Mutating an antibody Fv against an XRE family transcriptional regulator

The starting design was an antibody Fv modelled against a DNA-binding XRE family transcriptional regulator from Nonomuraea soli, with all six CDRs touching a patch of helices and loops. The structures and binding effects described here are computed predictions, so experiments might show something different.

Target sequence, possibly one domain of the protein: MRTTTAPPARRPMVRLRTSQWDRIKRAHGYTTDEACAQKLQVARTTITRIKSGDVEPSQKFIAALLWHFQGARFEDLFEVVVSSNAAEPTR

Starting design: VH: EVQLVESGGGLVQPGKSLKLSCEASGFTLKKYNMHWVRQAPGRGLESVAYINDVTGETKYADAVKGRFTVSRDNAKNLLFLQMNILKSEDTAMYYCARSRGALDYWGQGTMVTVSS VL: DIQMTQSPSSLPASLGDRVTINCQASQDIDIFLNWYQQKPGKAPKLLIYYADNLADGVPSRFSGSGSGRDSSFTISSLESEDIGSYYCQQVDEYPWTFGPGTKLEIK

Structure prediction before any mutation:
């Protein structure tokens, strides 16, 4: 059963707009994602994985980011995309 | 109520030093990026310095780099600007301001006059 | 450093006029531009942040628009309390630089 897995479902996903993120953090006076991770009280690797698309931002992450980086709206920092999610391996 | 009150301005000779203070109330100074902005008489606004709330990293305008130092005392909710080797072109009203992507609260300013 | 220009430098206007002030950056700053009002003898006050967001408590007759290198600020119907100087500020790249200002006067 070489190809028995169903084709990946296309699903809406939230992605961080990385170029907008880099500009918004500079506007708030932050030069590194490490400083932002400290502000948000998350691991630096959480931001790295969200930026790469390896991890979808959680509801909690989205809320924290919008709270601490006031002036940015959801649509400034995030987008909804439709993707085939074949990139994540089965566990 | 958010307030910022600058002090320590005055008349000073070129080459001398002056230390400005900014007292914050109604918010915790440590939780915000803080800025110094100046305005020469009859002129526009110029960014001078800021300090990052999380890392304590500081940035300076080229015109003041090596001469000015921004610092803070978080326990007393105070922001400082140490100004060394003052020049006549440093004559300005000095404002402290709170930042959240924009300078949303400003003090009334303190005037520094450098006259030879 | 990103240089900011404003036009006009001085703007005489009548009460009730629609007023527009323009701001240009020396490079693309996307939406990362703020507008401030400074009344005579007072500290600046934030009006608009990130090109088109009205700051809290600012009257709806004020608005902003633009992206890239060109931005504008509009007062839909000028009131007497709107007299003062208006400054744009880019926040895309340190040092955060201000425009030279536009002095708004009643003619």
């Amino acid at each position: 059963m070489r190809t028995t897995t169903a084709p990946p479902a296309r699903r809406p996903m939230v992605r961080l707009r990385t170029s907008q993120w880099d500009r918004i953090k500079r506007a708030h006076g932050y030069t590194t994602d490490e400083a932002c991770a400290q502000k948000l009280q998350v691991a630096r690797t959480t931001i790295t994985r969200i930026k790469s698309g390896d991890v979808e931002p959680s509801q909690k992450f989205i809320a924290a980011l919008l709270w601490h980086f006031q002036g940015a709206r959801f649509e400034d920092l995030f987008e909804v995309v439709v993707s085939s999610n074949a990139a994540e391996p089965t566990r | 109520e958010v307030q910022l009150v600058e002090s320590g301005g005055g008349l000073v000779q070129p080459g001398k030093s002056l230390k400005l203070s900014c007292e914050a109330s109604g918010f915790t100074l440590k939780k915000y990026n803080m800025h110094w902005v100046r305005q020469a008489p009859g002129r526009g606004l110029e960014s001078v310095a800021y300090i990052n709330d999380v890392t304590g990293e500081t940035k300076y305008a080229d015109a003041v780099k090596g001469r000015f130092t921004v610092s803070r005392d978080n326990a007393k909710n105070l922001l400082f600007l140490q100004m060394n080797i003052l020049k006549s072109e440093d004559t300005a009203m000095y404002y402290c301001a709170r930042s959240r992507g924009a300078l949303d609260y400003w003090g009334q300013g303190t005037m520094v006059t450098v006259s030879s | 450093d990103i240089q900011m220009t404003q036009s006009p430098s001085s703007l005489p206007a009548s009460l009730g006029d629609r007023v527009t002030i323009n701001c240009q950056a020396s490079q693309d700053i996307d939406i990362f531009l703020n507008w401030y009002q400074q009344k005579p003898g007072k500290a600046p006050k934030l009006l608009i942040y990130y090109a088109d967001n009205l700051a809290d408590g600012v009257p709806s007759r004020f608005s902003g628009s633009g992206s890239g290198r060109d931005s504008s600020f509009t007062i839909s119907s000028l009131e007497s309390e709107d007299i003062g100087s208006y400054y744009c500020q880019q926040v895309d790249e340190y040092p955060w630089t201000f425009g030279p200002g536009t002095k708004l006067e009643i003619k």

Numbering is sequential along each chain and follows no antibody scheme. The heavy chain sat mainly over target H28 to T31 and the helix carrying A35, Q38 and K39, while CDR-H3 also reached target Q70. The light chain covered the target's helical R23, I24, R26 and A27 and its loop from G71 to R73. Each trial was compared with the parent sequence, meaning the best design up to then.

Trial 1, heavy E57Q, was predicted to diminish binding sharply. This CDR-H2 glutamate had hydrogen-bonded to target T31. Glutamine is similar in size but neutral, so the charge may have mattered, but the mutant could not be placed reliably enough to tell.

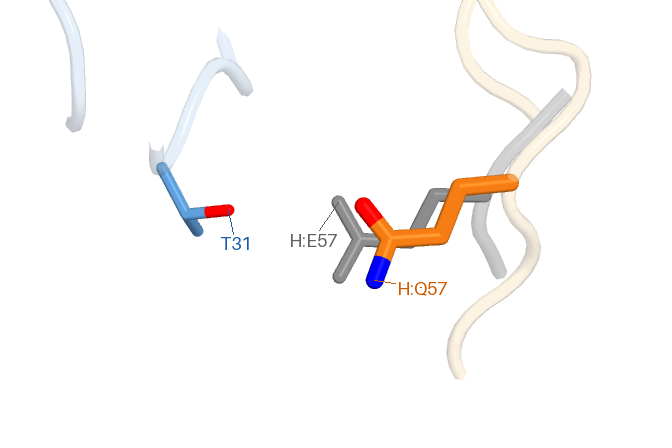
Heavy E57Q beside target T31, with the old side chain gray, the new one orange and target residues blue. These views use one predicted model apiece and draw its polar contacts as dashes; some don't hold up in repeat predictions, and the text doesn't count them.

Trial 2 combined heavy N52W + light N53Y, and predicted binding was much weaker. Heavy N52 in CDR-H2 had hydrogen-bonded to the target's G29 backbone and rested against its Y30, while light N53 in CDR-L2 had bonded to target R73. Large aromatics may not fit these sites, though the mutant's binding mode was uncertain and neither mutation was tested alone.

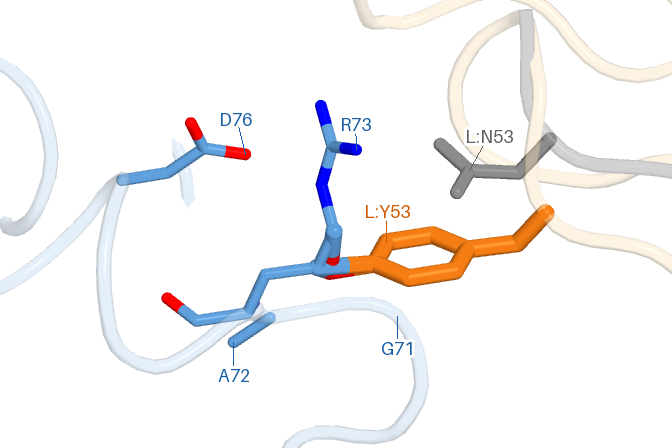
Light N53Y with target G71, A72, R73 and D76.

In trial 3, light D30S + light V91L was predicted to boost binding. In CDR-L1, the aspartate had leaned on target R23, whereas serine only grazed target Q20 and R23. In CDR-L3, leucine kept valine's contact with target A27 and perhaps filled the space around that small side chain better. Either mutation could have been responsible, and both entered the parent sequence.

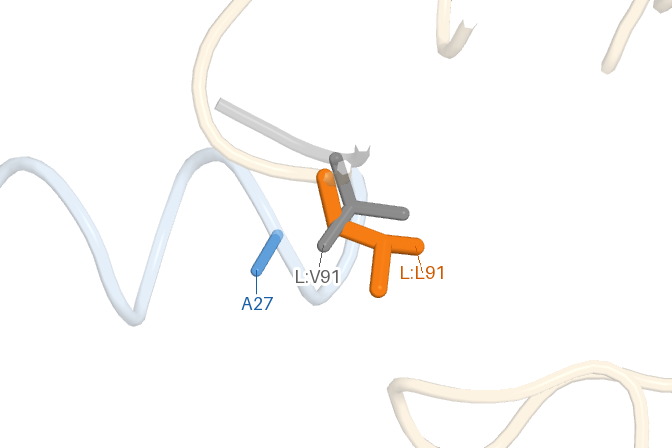
Light V91L next to target A27.

Trial 4, heavy V54A + heavy G101P + light L91M, was predicted to be very harmful. The CDR-H2 valine had nestled against target Y30, Q38 and K39, a surface that alanine hardly reached. Proline in CDR-H3 touched target H28 but lost glycine's backbone hydrogen bond to it, consistent with proline having no amide hydrogen. Methionine still met target A27, so the heavy chain losses seemed the likelier causes.

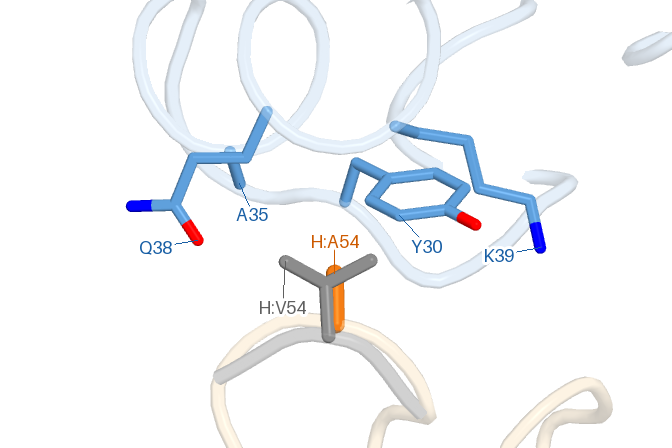
Heavy V54A among target Y30, A35, Q38 and K39.

With heavy V54I alone, trial 5 gave weaker predicted binding. Isoleucine kept valine's partners and added target A35, but heavy T55 lost its contact with that alanine and heavy E57 no longer lay snugly against target T31. The extra methyl group may have crowded its neighbours.

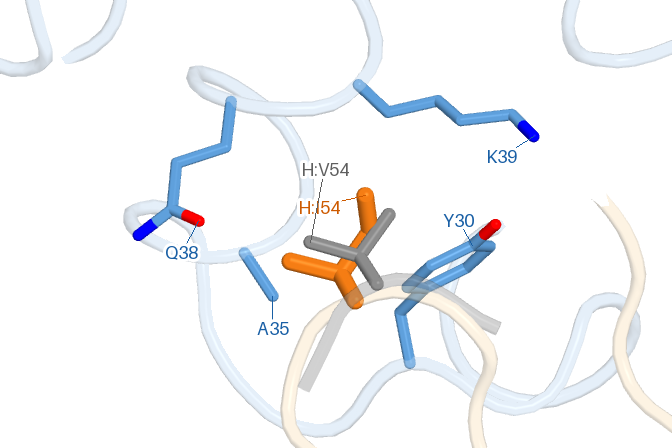
Heavy V54I with target Y30, A35, Q38 and K39.

Trial 6 introduced heavy K31S + heavy R100G + light L91T and was predicted to diminish binding greatly. In the parent sequence, the heavy K31 backbone in CDR-H1 bonded to target K39, heavy R100 in CDR-H3 bonded to target Q70, and light L91 touched target A27. No dependable structure emerged for the mutant. Glycine removes a whole side chain and could have loosened the loop, but the causes could not be separated.

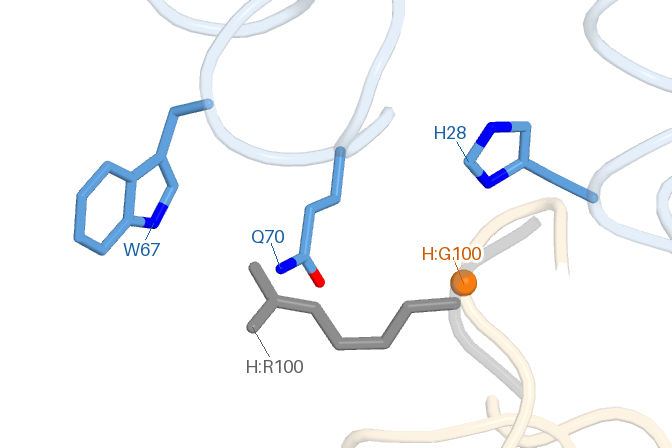
Heavy R100G near target H28, W67 and Q70.

For light S30R in trial 7, predicted binding was far weaker. Serine had sat at the fringe of target Q20 and R23. A long, positive side chain there might be repelled by that arginine, although the modelled complex was too uncertain to confirm it.

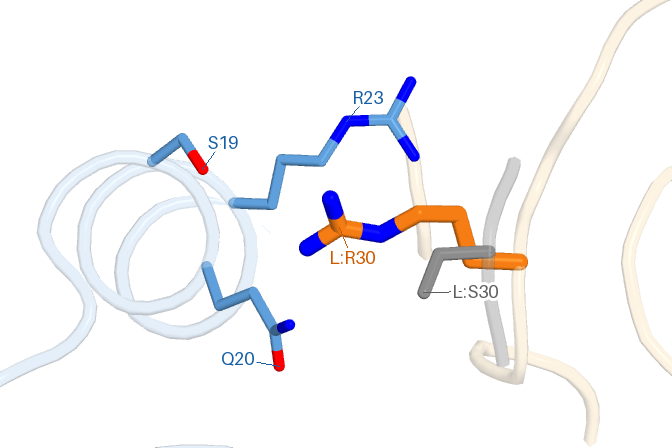
Light S30R alongside target S19, Q20 and R23.

Trial 8, light I31Y, was predicted to be helpful. This CDR-L1 isoleucine had contacted target D76. Tyrosine kept that contact, lay against target R73 and hydrogen-bonded to its backbone. Light Y50 also gained a backbone hydrogen bond to target R73, while giving up contacts with target A27 and A72. A ring tipped with a hydroxyl apparently suited this spot by offering both a broad surface and a polar group. The mutation was carried forward.

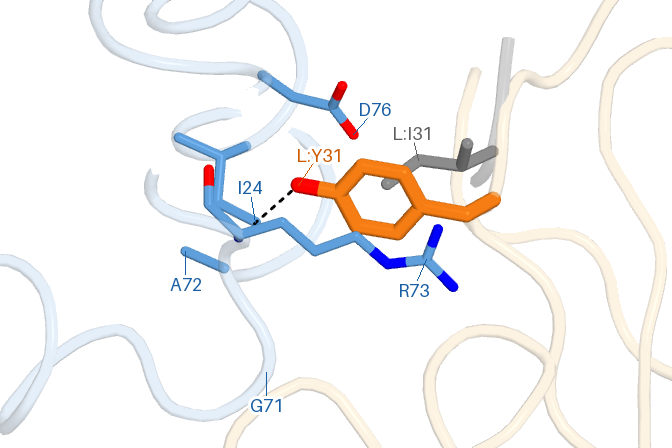
Light I31Y with target I24, G71, A72, R73 and D76.

Trial 9 paired heavy R100F + light L91T and was predicted to be harmful. Phenylalanine rested against target H68 and Q70 but could not replace arginine's hydrogen bonds to target Q70 and the W67 backbone. Threonine still touched target A27. The lost bonds offered the clearest explanation, though a smaller, more polar residue at light 91 may have contributed.

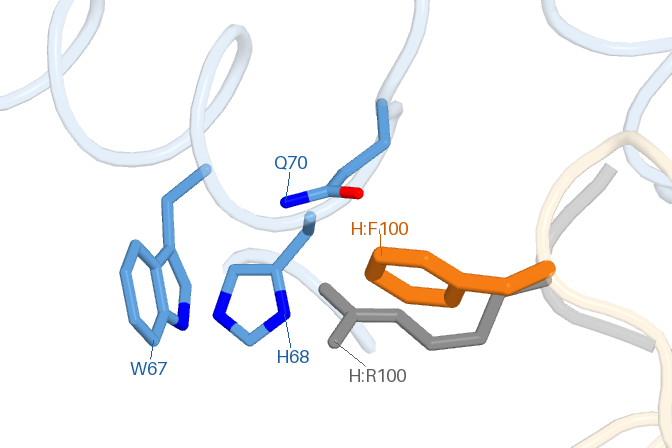
Heavy R100F beside target W67, H68 and Q70.

In trial 10, light D52N was predicted to be harmless, leaving binding about the same. A CDR-L2 salt bridge to target R73 became a hydrogen bond, suggesting that a neutral polar partner was enough here. The parent sequence kept its aspartate.

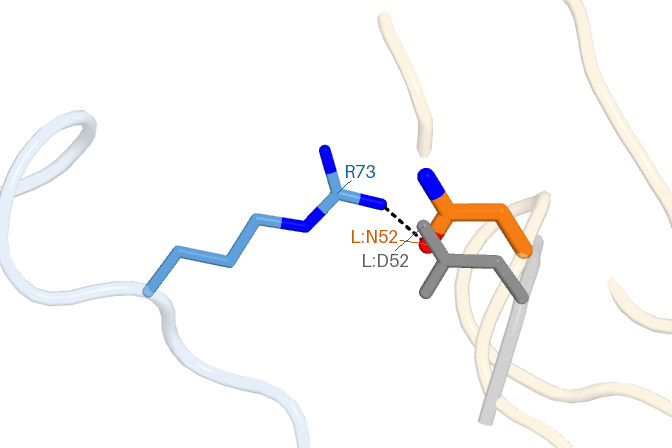
Light D52N next to target R73.

Trial 11 made heavy N52Q + heavy A102R + light D92E, and predicted binding was stronger. Glutamine preserved the bond to the target's G29 backbone and the contact with its Y30. In CDR-L3, glutamate preserved the salt bridges to target R23 and R26 and a backbone hydrogen bond to the latter. In CDR-H3, arginine hydrogen-bonded to target Q70, where alanine had made no lasting contact. Meanwhile heavy R100 eased away from target Q70, and heavy V54 from target Y30. The new bond was one plausible contributor, but no mutation was isolated. All three joined the parent sequence.

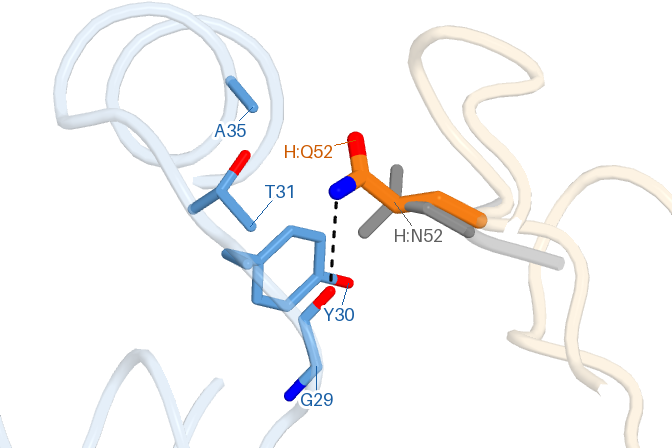
Heavy N52Q with target G29, Y30, T31 and A35.

Trial 12, light Y31S + light Y50H + light E92L, was predicted to diminish binding severely. Serine lost tyrosine's hold on target R73 and D76. Histidine in CDR-L2 bonded to the target's G71 backbone and touched its A72, but gave up tyrosine's interactions with target I24, H28 and R73. Leucine touched target R23 without forming either salt bridge, and light D28 lost its bridge to that arginine too. The damage was probably spread across these sites.

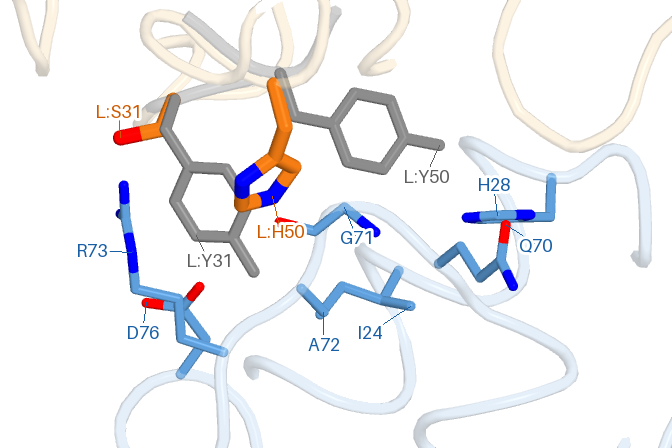
Light Y50H + light Y31S with target I24, H28, Q70, G71, A72, R73 and D76.

Heavy Q52E + heavy R102A + light Y31K, in trial 13, gave weaker predicted binding. Glutamate stayed against target Y30 but lost the bond to the G29 backbone, perhaps because it lacks glutamine's hydrogen bond donor. Alanine dropped the bond to target Q70. Lysine put a positive charge close to target R73, and light Y50 lost its backbone bond to that residue. Any of these could have counted.

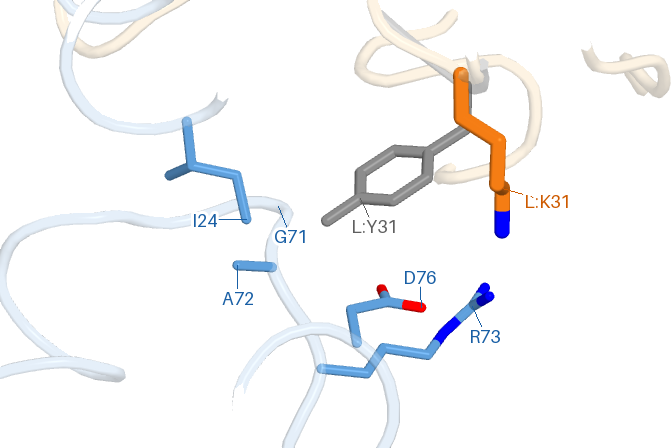
Light Y31K near target I24, G71, A72, R73 and D76.

Trial 14 tested heavy Q52L + light L91F + light E92P, which was predicted to be harmful. Leucine lay against target G29 and Y30 without a hydrogen bond, and phenylalanine kept the contact with target A27. Proline only brushed the helix, giving up the salt bridges to target R23 and R26 and the backbone bond. These losses apparently outweighed a new bond from heavy R102 to the target's Q70 backbone.

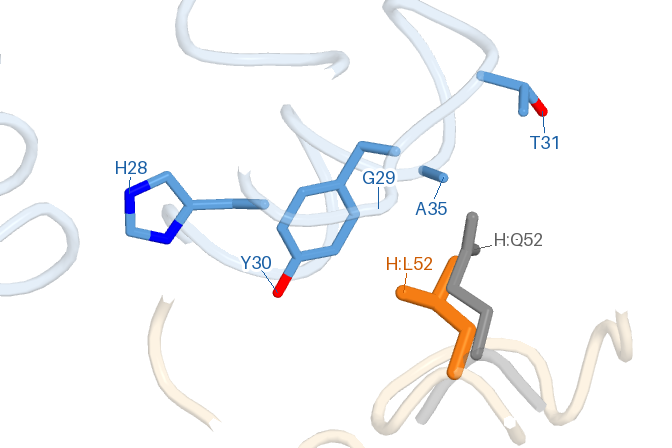
Heavy Q52L beside target H28, G29, Y30, T31 and A35.

In trial 15, the framework mutation light Y49R made predicted binding much weaker. Both side chains touched target G71, so the local contact did not explain the result. Elsewhere, light Y31 traded its hold on target R73 for hydrogen bonds to target Q20 and D76, and light D28 lost its salt bridge to target R23. The added charge may have shifted how the light chain sat.

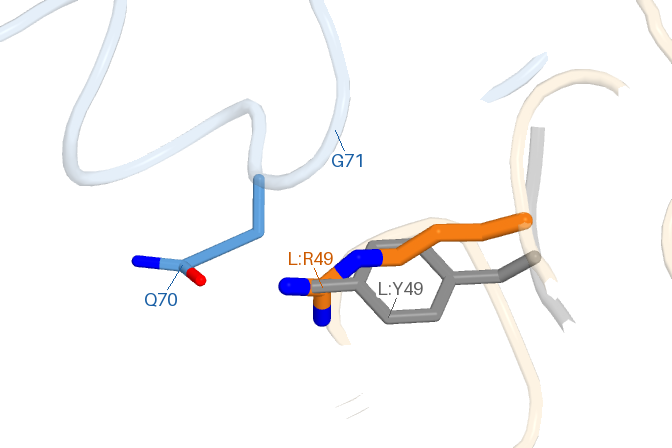
Light Y49R with target Q70 and G71.

Trial 16, heavy Q52E + light Y31K + light E92D, was predicted to diminish binding. Aspartate kept the interactions with target R23 and R26, while glutamate again lost the bond to target G29. Lysine formed a salt bridge with target D76 but remained near the like charge of target R73. Since heavy R102 was retained this time, suspicion fell on the two mutations shared with trial 13.

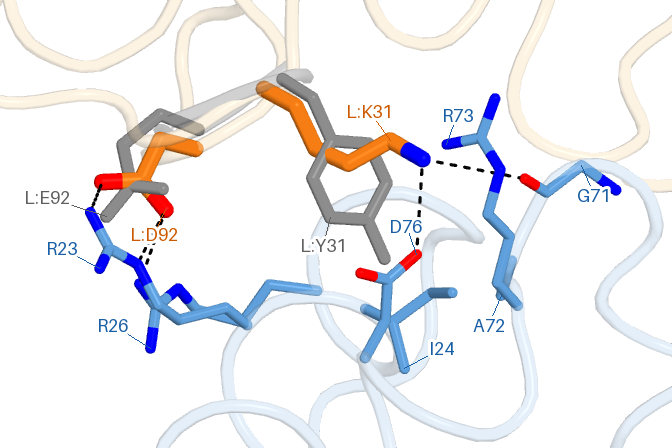
Light Y31K + light E92D with target residues including R23, R26, R73 and D76.

Trial 17 brought together heavy N33H + heavy R102A + light Y31K and was predicted to be very harmful. Histidine in CDR-H1 kept asparagine's bond to the target's H28 backbone and added contacts with its G29 and Y30. Alanine lost the bond to target Q70, lysine again sat near target R73, and heavy R100 lost its bond to the target's W67 backbone. The bulkier histidine may have disturbed the fit, but its share was unclear.

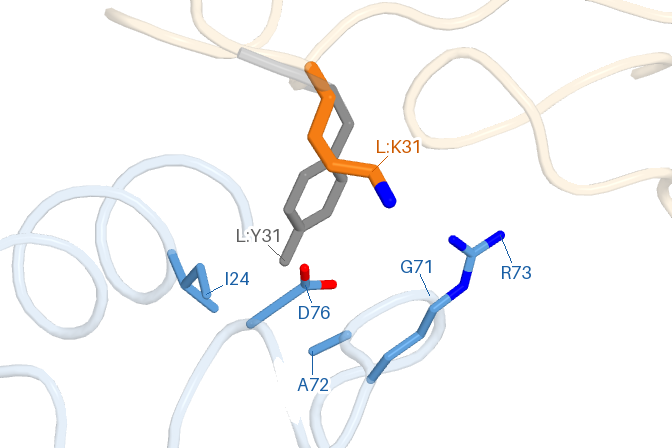
Light Y31K alongside target I24, G71, A72, R73 and D76.

The best design overall came from trial 11, with far stronger predicted binding than the start and a confidently modelled interface. It carried heavy N52Q + A102R and light D30S + I31Y + V91L + D92E.

Final design: VH: EVQLVESGGGLVQPGKSLKLSCEASGFTLKKYNMHWVRQAPGRGLESVAYIQDVTGETKYADAVKGRFTVSRDNAKNLLFLQMNILKSEDTAMYYCARSRGRLDYWGQGTMVTVSS VL: DIQMTQSPSSLPASLGDRVTINCQASQDISYFLNWYQQKPGKAPKLLIYYADNLADGVPSRFSGSGSGRDSSFTISSLESEDIGSYYCQQLEEYPWTFGPGTKLEIK

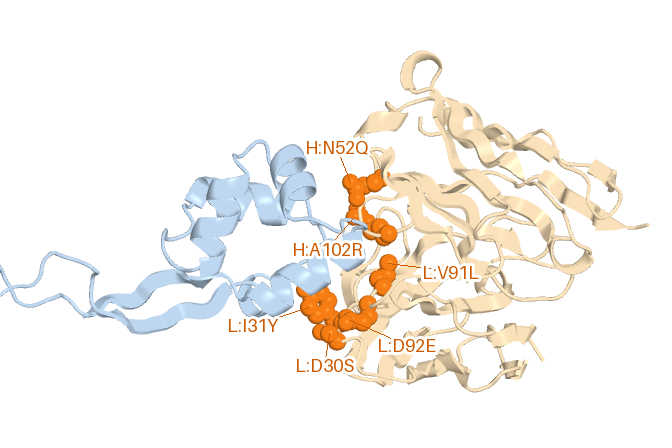
The whole final complex, with the target pale blue, the binder pale orange and side chains that differ from the start as orange spheres.

On the light chain, the predictions favored an acidic residue at 92 facing target R23 and R26, supported by light D28, and tyrosines at 31, 49 and 50 along the target's G71 to R73 loop. Leucine at light 91, against target A27, did well together with serine at light 30, and light 52 accepted aspartate or asparagine. On the heavy chain, they favored an amide at 52 for the target's G29 backbone, valine at 54, glutamate at 57 for target T31, and arginines at 100 and 102 for target W67 and Q70. Heavy N33 and G101 held target H28, and heavy D53, never varied, paired with target K39.

The clearest things to avoid, from single mutations, were arginine at light 30 or 49, isoleucine at heavy 54 and glutamine at heavy 57. Less directly, the combined mutations argued against lysine at light 31 and against replacing hydrogen bonds or salt bridges with purely nonpolar contact.